# A minibinder for an Alba-like protein

The target is the DNA/RNA-binding protein Alba-like domain-containing protein from Clavispora lusitaniae.

Target sequence: MLSEKDKLLEVISEELDAFTSDSRNDYLEAAKKLGVTAKVDEAVVIIGNEPAPKYVASCTELLQKYKVVLLAASGRNLQKLVGVAEQIKHASNSQISQFNKVSTQPSLINPAYRAEQSMKNVQVFFGDDTASQSDTPSQSDSASAALREIRGHKVYDVPCLRIILAQNTDIPANGLSGWSLQKS

Starting minibinder: SEEDENETEEERAERLENFKKNLKKLRKILRKKLKKAKKEGASEEIIETLETKIKVAYIILFYFF

In silico complex, binder last:
């Protein structure tokens, strides 16, 4: 029997994992059409809270290694993703093609959530790590409250962006079905 | 929201950055505790509690700052 905090954590984790898995499936389909092979867990990068220069550096290396990479973000990280992709192209001596896939997805995760909103509940949940075998009721309640804030109270419409960067790759005459080739 | 009317945006950003740093430190401590707990054969409840805290910290750190 799962506690409320465990149920909430599972819901949130499963949605985040599904976004990654869907992005990996998108990559595998595109890589096949573009004639490249890569470790999909390396060639697909989900944009999170790391500084943009770190993504630029790591993704530039991955692009040179695999010739095709996929960058993905939802919600608040869309602007960072766009900036990262532009900086990779700007820094490259090679011609890079960009394909974009824009979607709106139903999400159980509150797109406006920030860690600041849960700071007190999170501090209580983590506060006394010396407790050996038992969660106190207040720690379990605080965990559930923090996770409820991440989950929110409804199904949200969340914008998503996926970008494929392809370095020195022959582009199929029909392009990539479902993707938009960016002119420039 | 009504956090602290006298708190500047710079003070709020510093408070949040300190929270982020503390959460990163805590996640490292919890990972060490988990490794030790597994090595010493701690109960399933203790291991599951540590794993839950580590996962929650990761989700918040990676997705929500």
């Amino acid at each position: 029997m799962l506690s409320e905090k465990d149920k909430l954590l599972e819901v949130i984790s499963e949605e985040l994992d599904a976004f990654t898995s869907d992005s990996r499936n998108d990559y595998l389909e595109a890589a096949k059409k573009l004639g490249v092979t890569a470790k999909v867990d390396e060639a697909v990068v989900i944009i999170g809270n790391e500084p943009a220069p770190k993504y630029v550096a790591s993704c530039t290396e991955l692009l040179q290694k695999y010739k095709v990479v996929l960058l993905a973000a939802s919600g608040r990280n869309l602007q960072k993703l766009v900036g990262v992709a532009e900086q990779i192209k700007h820094a490259s001596n090679s011609q890079i093609s960009q394909f974009n896939k824009v979607s709106t997805q139903p999400s159980l995760i509150n797109p406006a959530y920030r860690a600041e909103q849960s700071m007190k509940n999170v501090q209580v949940f983590f506060g006394d790590d010396t407790a050996s075998q038992s969660d106190t009721p207040s720690q379990s309640d605080s965990a559930s409250a923090a996770l409820r804030e991440i989950r929110g109270h409804k199904v949200y419409d969340v914008p998503c962006l996926r970008i494929i960067l392809a370095q020195n790759t022959d582009i199929p005459a029909n392009g990539l079905s479902g993707w938009s080739l960016q002119k420039s | 929201s009504e956090e602290d009317e006298n708190e500047t945006e710079e003070e709020r950003a510093e408070r949040l950055e300190n929270f982020k740093k503390n959460l990163k430190k805590l996640r490292k401590i919890l990972r060490k505790k988990l490794k030790k707990a597994k090595k010493e054969g701690a109960s399933e409840e203790i291991i599951e509690t540590l794993e839950t805290k580590i996962k929650v910290a990761y989700i918040i750190l990676f997705y929500f700052f």

Nothing here is measured: every structure and every effect on binding is a model's prediction.

## The helical face around target Val122

Problem: Binder Phe19 rests on target Met119, Val122 and Gln123, and binder Ile60 on Val122. Is Phe19→His/Ile60→Phe a good or bad idea?

Solution: Bad; predicted binding drops sharply, and the model cannot place the binder reliably. Added polarity at 19 or bulk at 60 could be responsible.

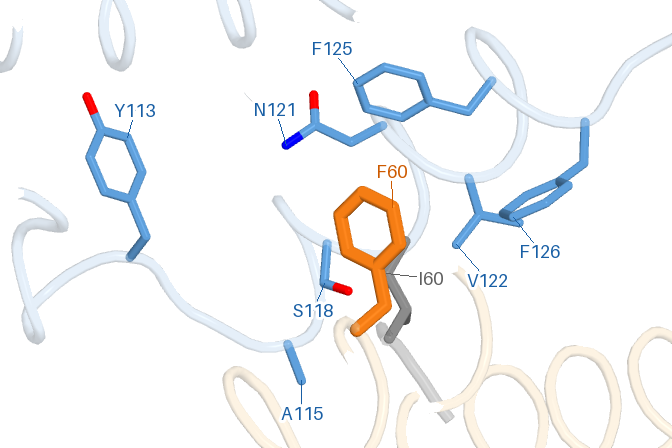
Ile60→Phe near target Val122, Phe125 and Phe126, with the old side chain gray, the new one orange and the target blue. Dashes in these pictures mark polar contacts in a single prediction; the text counts only contacts that most of the models share.

Problem: What is your verdict on Ile60→Phe alone, against target Val122: help, hindrance or neither?

Solution: A large predicted hindrance, again with no dependable pose. This substitution suffices for the loss, perhaps because the ring cannot fit isoleucine's space.

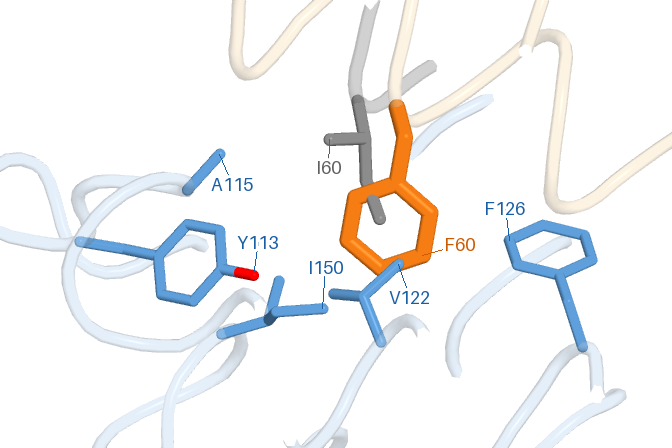
Ile60→Phe near target Ala115, Val122 and Phe126.

Problem: Binder Leu23 lies against target Phe126, beside the patch Phe19 covers. Does Phe19→Ile/Leu23→Gln hold the target more tightly?

Solution: Seemingly not; its modelled grip loosens greatly, leaving its position uncertain. Losing a ring and adding an amide may each leave nonpolar surface poorly covered.

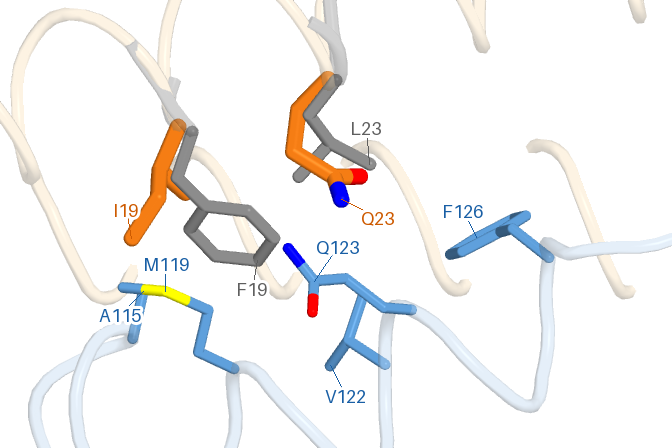
Phe19→Ile/Leu23→Gln, laid onto the earlier pose, near target Met119, Val122 and Phe126.

Problem: Binder Ala57 touches target Phe126, and binder Ile59 touches target Ile12 and Leu16. Is Ala57→Pro/Ile59→Val better, worse or the same?

Solution: Far worse in the prediction, with no settled pose. Proline tends to disrupt helices and valine has less reach, so either could contribute.

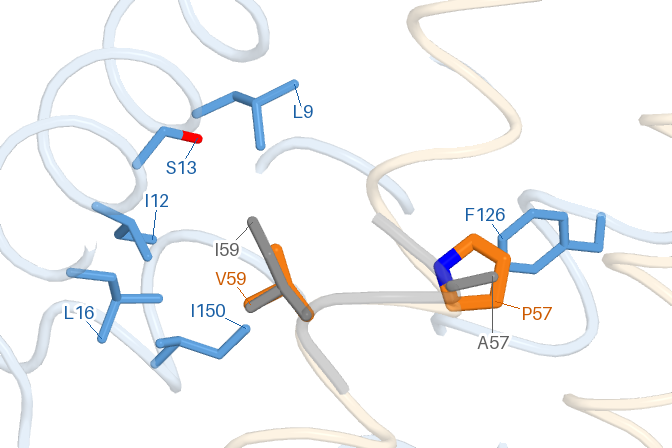
Ala57→Pro/Ile59→Val, laid onto the earlier pose, near target Ile12, Leu16 and Phe126.

Problem: Binder Leu16 leans on target Glu116, next to Phe19's contact with target Met119. Does binding get worse or better with Leu16→Asn/Phe19→Ile?

Solution: Much worse, the model predicts, and the docking is unclear. Both substitutions shrink nonpolar side chains or make them polar, which probably thins the first helix's packing.

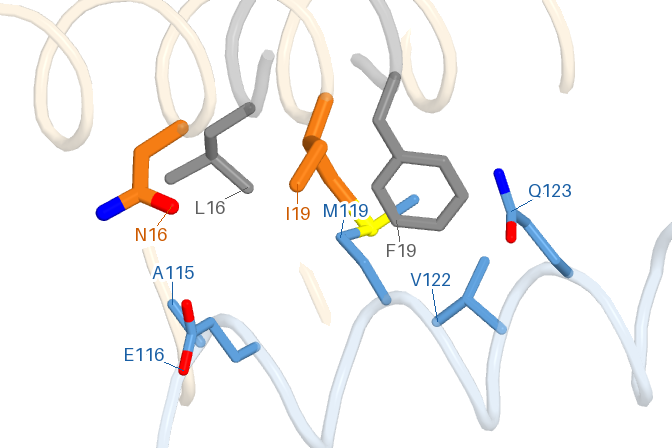
Leu16→Asn/Phe19→Ile near target Glu116, Met119 and Val122.

## Along the two binder helices

Problem: Binder Lys55 lies across target Leu9. Is Lys55→Gly a good or bad idea?

Solution: Bad; predicted affinity falls and the pose becomes uncertain. Glycine removes lysine's hydrocarbon stem and favors helices poorly, so both packing and fold may suffer.

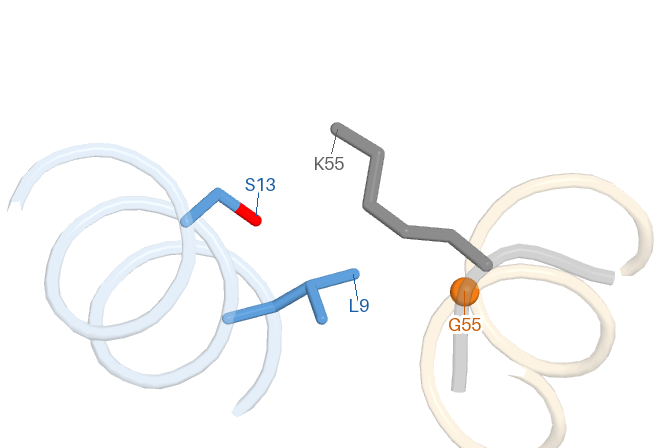
Lys55→Gly near target Leu9 and Ser13.

Problem: Binder Lys33 only grazes target Asp129, while Ile60 sits on target Val122. Is Lys33→His/Ile60→Lys a help, a hindrance or neither?

Solution: A large predicted hindrance, without a trustworthy pose. Burying a charge at 60 is the likelier cause, though it is not tested alone.

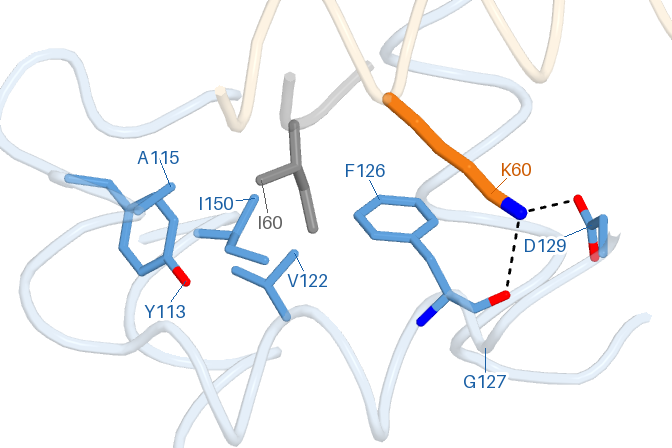
Ile60→Lys near target Val122, Phe126 and Ile150.

Problem: Binder Val56 touches target Leu9 and Phe125, and the terminal Phe65 touches target Ala115. Does Val56→Ile/Phe65→Asn hold on more tightly?

Solution: Seemingly yes, by a large predicted margin, and it becomes the working design. Ile56 keeps valine's contacts and adds target Lys5 and Leu147, while Asn65 lies against target Arg76. Binder Lys24 and Lys53 gain salt bridges to target Glu50 and Asp135 respectively, though binder Leu61 and Phe62 lose hydrogen bonds to target Asn49. Fuller packing and a polar tip may both help; this step cannot separate them.

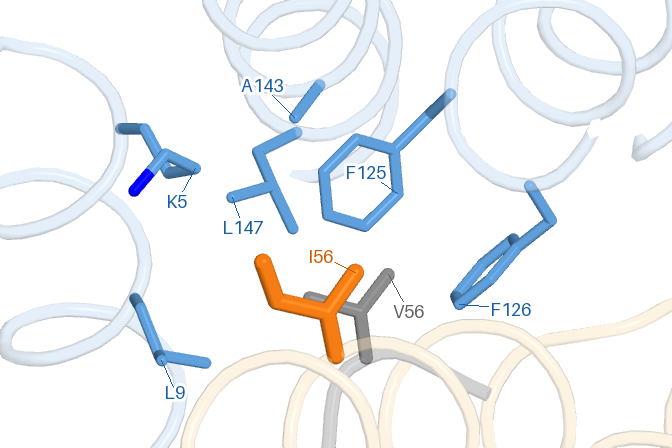
Val56→Ile among target Lys5, Leu9, Phe125 and Leu147.

Problem: Binder Lys20 hydrogen-bonds to the backbone of target Asn49. Binder Lys53 covers target Phe125 and Phe126 and pairs with Asp135. Is Lys20→His/Lys53→Val better, worse or the same?

Solution: Far worse by prediction, and no convincing pose emerges. Both replacements are shorter and largely uncharged, so they probably miss their polar partners.

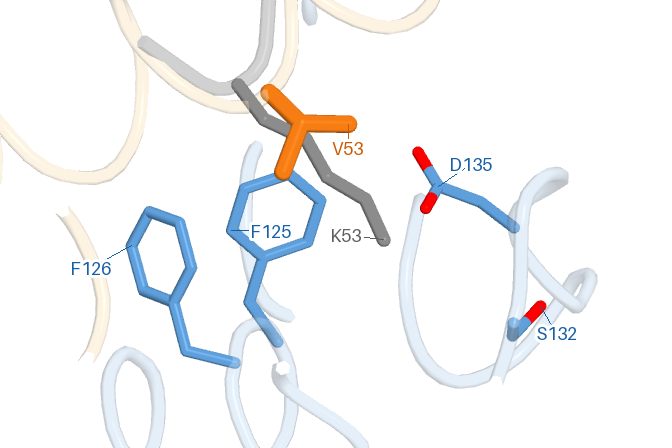
Lys53→Val, laid onto the earlier pose, near target Phe125, Phe126 and Asp135.

Problem: Binder Leu26 rests on target Phe126. Does binding get worse or better with Leu26→Lys?

Solution: Better, the model predicts, and Lys26 joins the working design. It still touches Phe126 and adds a hydrogen bond to the backbone of target Gly127, although binder Lys53 slips off Phe126. Lysine probably suits this edge because its stem covers the ring while its amine reaches a polar loop.

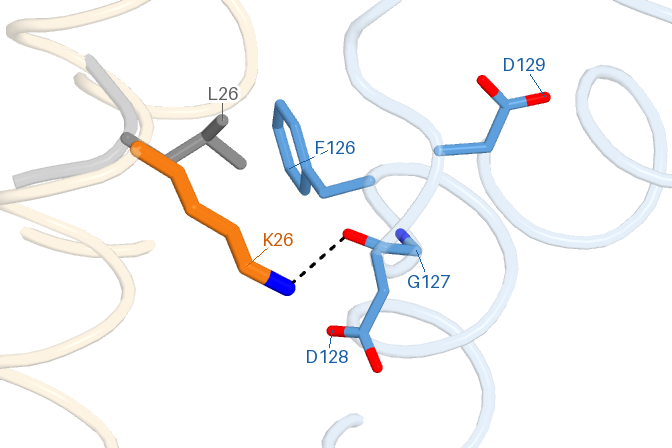
Leu26→Lys near target Phe126, Gly127 and Asp128.

## The target's loops and neighboring surfaces

Problem: Binder Phe19 spans target Met119, Val122 and Gln123, and binder Phe62 meets target Leu16, Ile46 and Gly48. Is Phe19→Met/Phe62→Tyr a good or bad idea?

Solution: Bad; predicted binding drops. Met19 keeps only Met119, and Tyr62 loses Gly48. Methionine lacks the ring's breadth, and tyrosine's hydroxyl may fit poorly, so the cost could come from either.

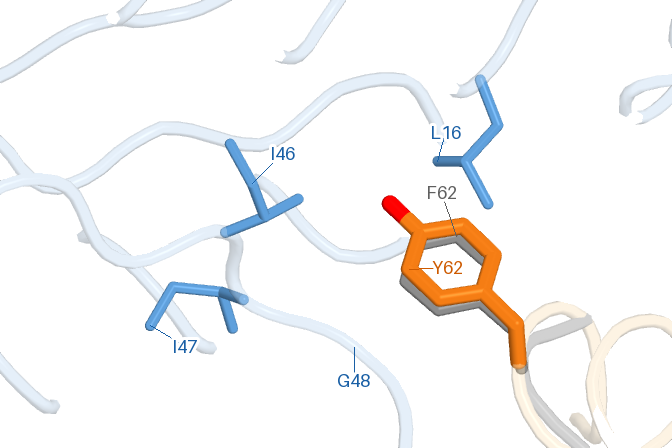
Phe62→Tyr near target Leu16, Ile46 and Gly48.

Problem: Binder Lys20 bonds to the backbone of target Asn49, and binder Ile59 touches target Ile12. Is Lys20→Arg/Ile59→Leu a help, a hindrance or neither?

Solution: A predicted hindrance. Yet Arg20 keeps the hydrogen bond and adds a salt bridge to target Glu50, and Leu59 still meets Ile12. The contacts do not explain the loss.

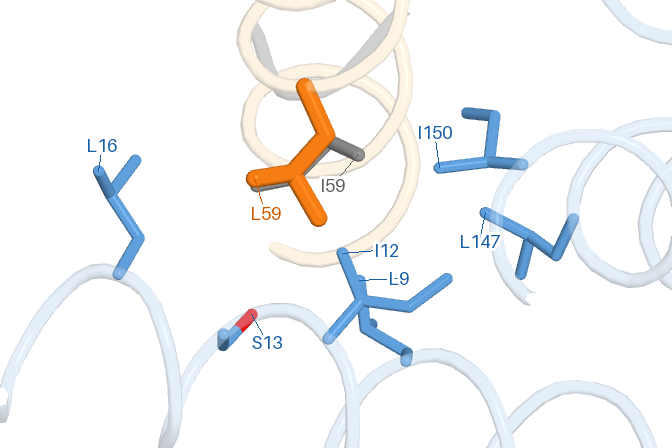
Ile59→Leu near target Leu9, Ile12 and Leu16.

Problem: Binder Thr49 brushes target Gln133 through Asp135, while binder Lys53 lies on target Phe125 and pairs with Asp135. Does Thr49→His/Lys53→Phe hold on more tightly?

Solution: Seemingly not; the modelled grip loosens greatly. His49 finds no lasting partner. Phe53 touches target Phe125 and Phe126 but cannot form the salt bridge, and the binder's tip loses backbone hydrogen bonds to target Asn49 and Ala115. As with valine at 53, the missing charge is a suspect.

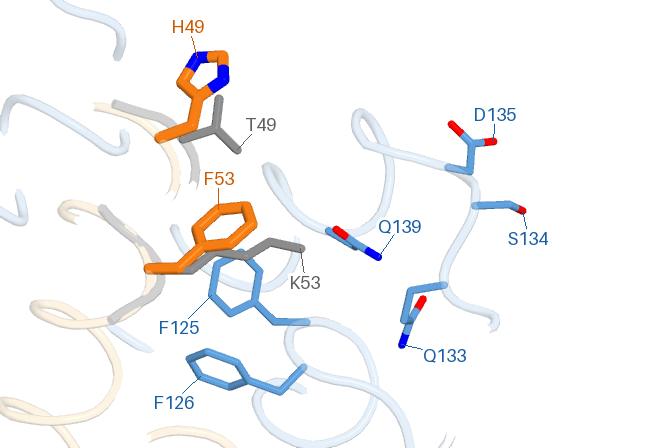
Thr49→His/Lys53→Phe near target Phe125, Phe126 and Asp135.

Problem: Consider binder Lys20 and its bond to target Asn49 on their own. Is Lys20→Pro better, worse or the same?

Solution: Worse, by prediction. Pro20 scarcely reaches Asn49, and neighboring Phe19 loses target Gln123. Proline cannot donate the hydrogen bond and may also bend the helix.

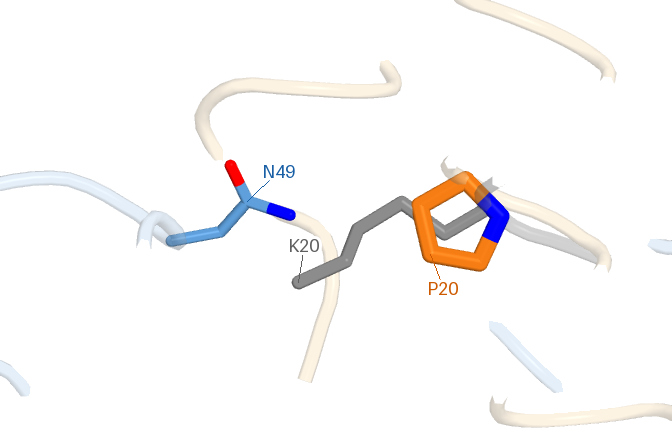
Lys20→Pro beside target Asn49.

## The second binder helix and its tip

Problem: Binder Ile56 nestles among target Lys5, Leu9, Phe125, Phe126 and Leu147. Does binding get worse or better with Ile56→Leu?

Solution: Much worse, the model predicts. Leu56 picks up target Ala143 but loses Lys5 and Leu9. The two side chains are isomers, so shape probably matters: valine and isoleucine branch near the backbone, and both reach Leu9.

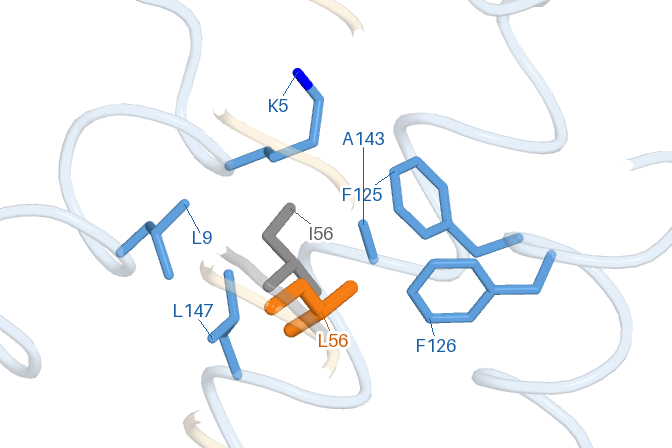
Ile56→Leu among target Leu9, Phe125, Ala143 and Leu147.

Problem: Binder Phe64 touches target Ala115, and its backbone bonds to target Asn49. Is Phe64→Met a good or bad idea?

Solution: Neither, really; predicted binding holds about steady, and the working design keeps Phe64. Met64 preserves both contacts, suggesting that the ring is dispensable.

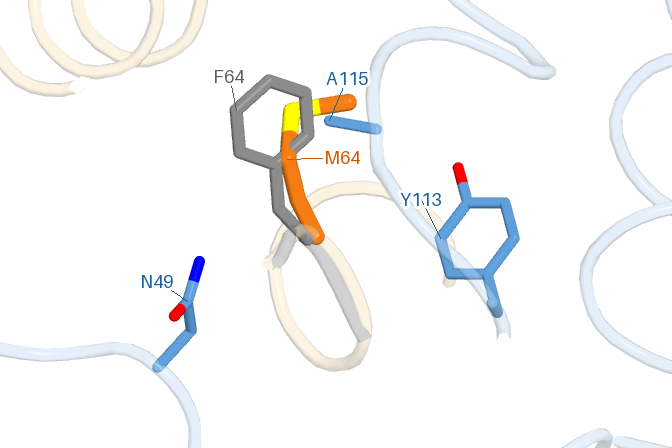
Phe64→Met near target Asn49, Tyr113 and Ala115.

Problem: Binder Tyr58 rests on target Leu16. Binder Asn65 touches target Arg76 and shares a backbone hydrogen bond with Ala115. Is Tyr58→Lys/Asn65→Phe a help, a hindrance or neither?

Solution: A predicted hindrance. Lys58 makes no stable contact, and Phe65 touches Ala115 but gives up Arg76 and the hydrogen bond. Binder Ile60 also leaves target Val122. The result fits a preference for a polar tip, but losing Tyr58 could equally explain it.

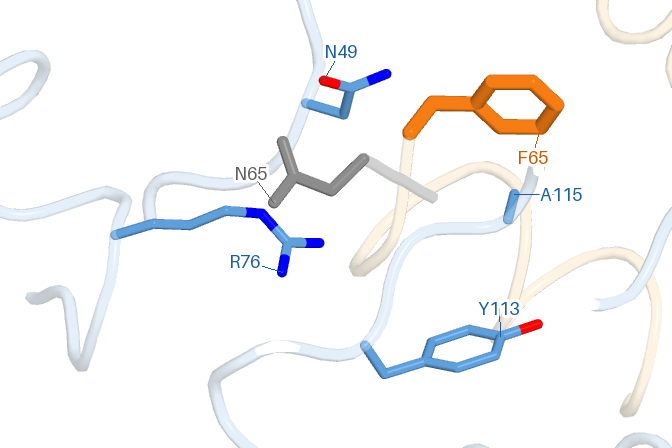
Asn65→Phe near target Arg76, Tyr113 and Ala115.

## What the target wants

The best design carries Leu26→Lys/Val56→Ile/Phe65→Asn and is predicted to bind far better than the start, with a confidently modelled interface.

Final sequence: SEEDENETEEERAERLENFKKNLKKKRKILRKKLKKAKKEGASEEIIETLETKIKIAYIILFYFN

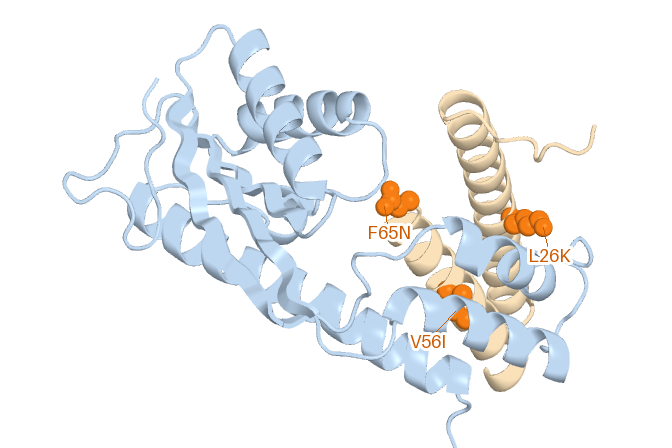
The whole final complex, with the target pale blue, the binder pale orange and side chains that differ from the start as orange spheres.

The predictions favor a closely fitted nonpolar core. Binder Ile56 fills the space between target Leu9, Phe125 and Leu147, and binder Ile60 sits on Val122. Binder Phe19 and Leu23 cover the target's Met119 to Phe126 face, while binder Tyr58, Ile59 and Phe62 cover the patch around target Ile12, Leu16 and Ile46. These last five positions are changed only in pairs, so their individual needs are less certain.

At the rim, the predictions favor lysines at binder positions 20, 26, 53 and 55, whose stems can cover nonpolar surface or whose amines can reach target Asn49, Gly127 and Asp135. At the tip, position 64 accepts phenylalanine or methionine, and asparagine appears to suit 65.

The model disfavors leucine at 56, a ring or probably a charge at 60, and the proline and glycine substitutions tried within the helices. An extra contact alone is no promise of stronger predicted binding.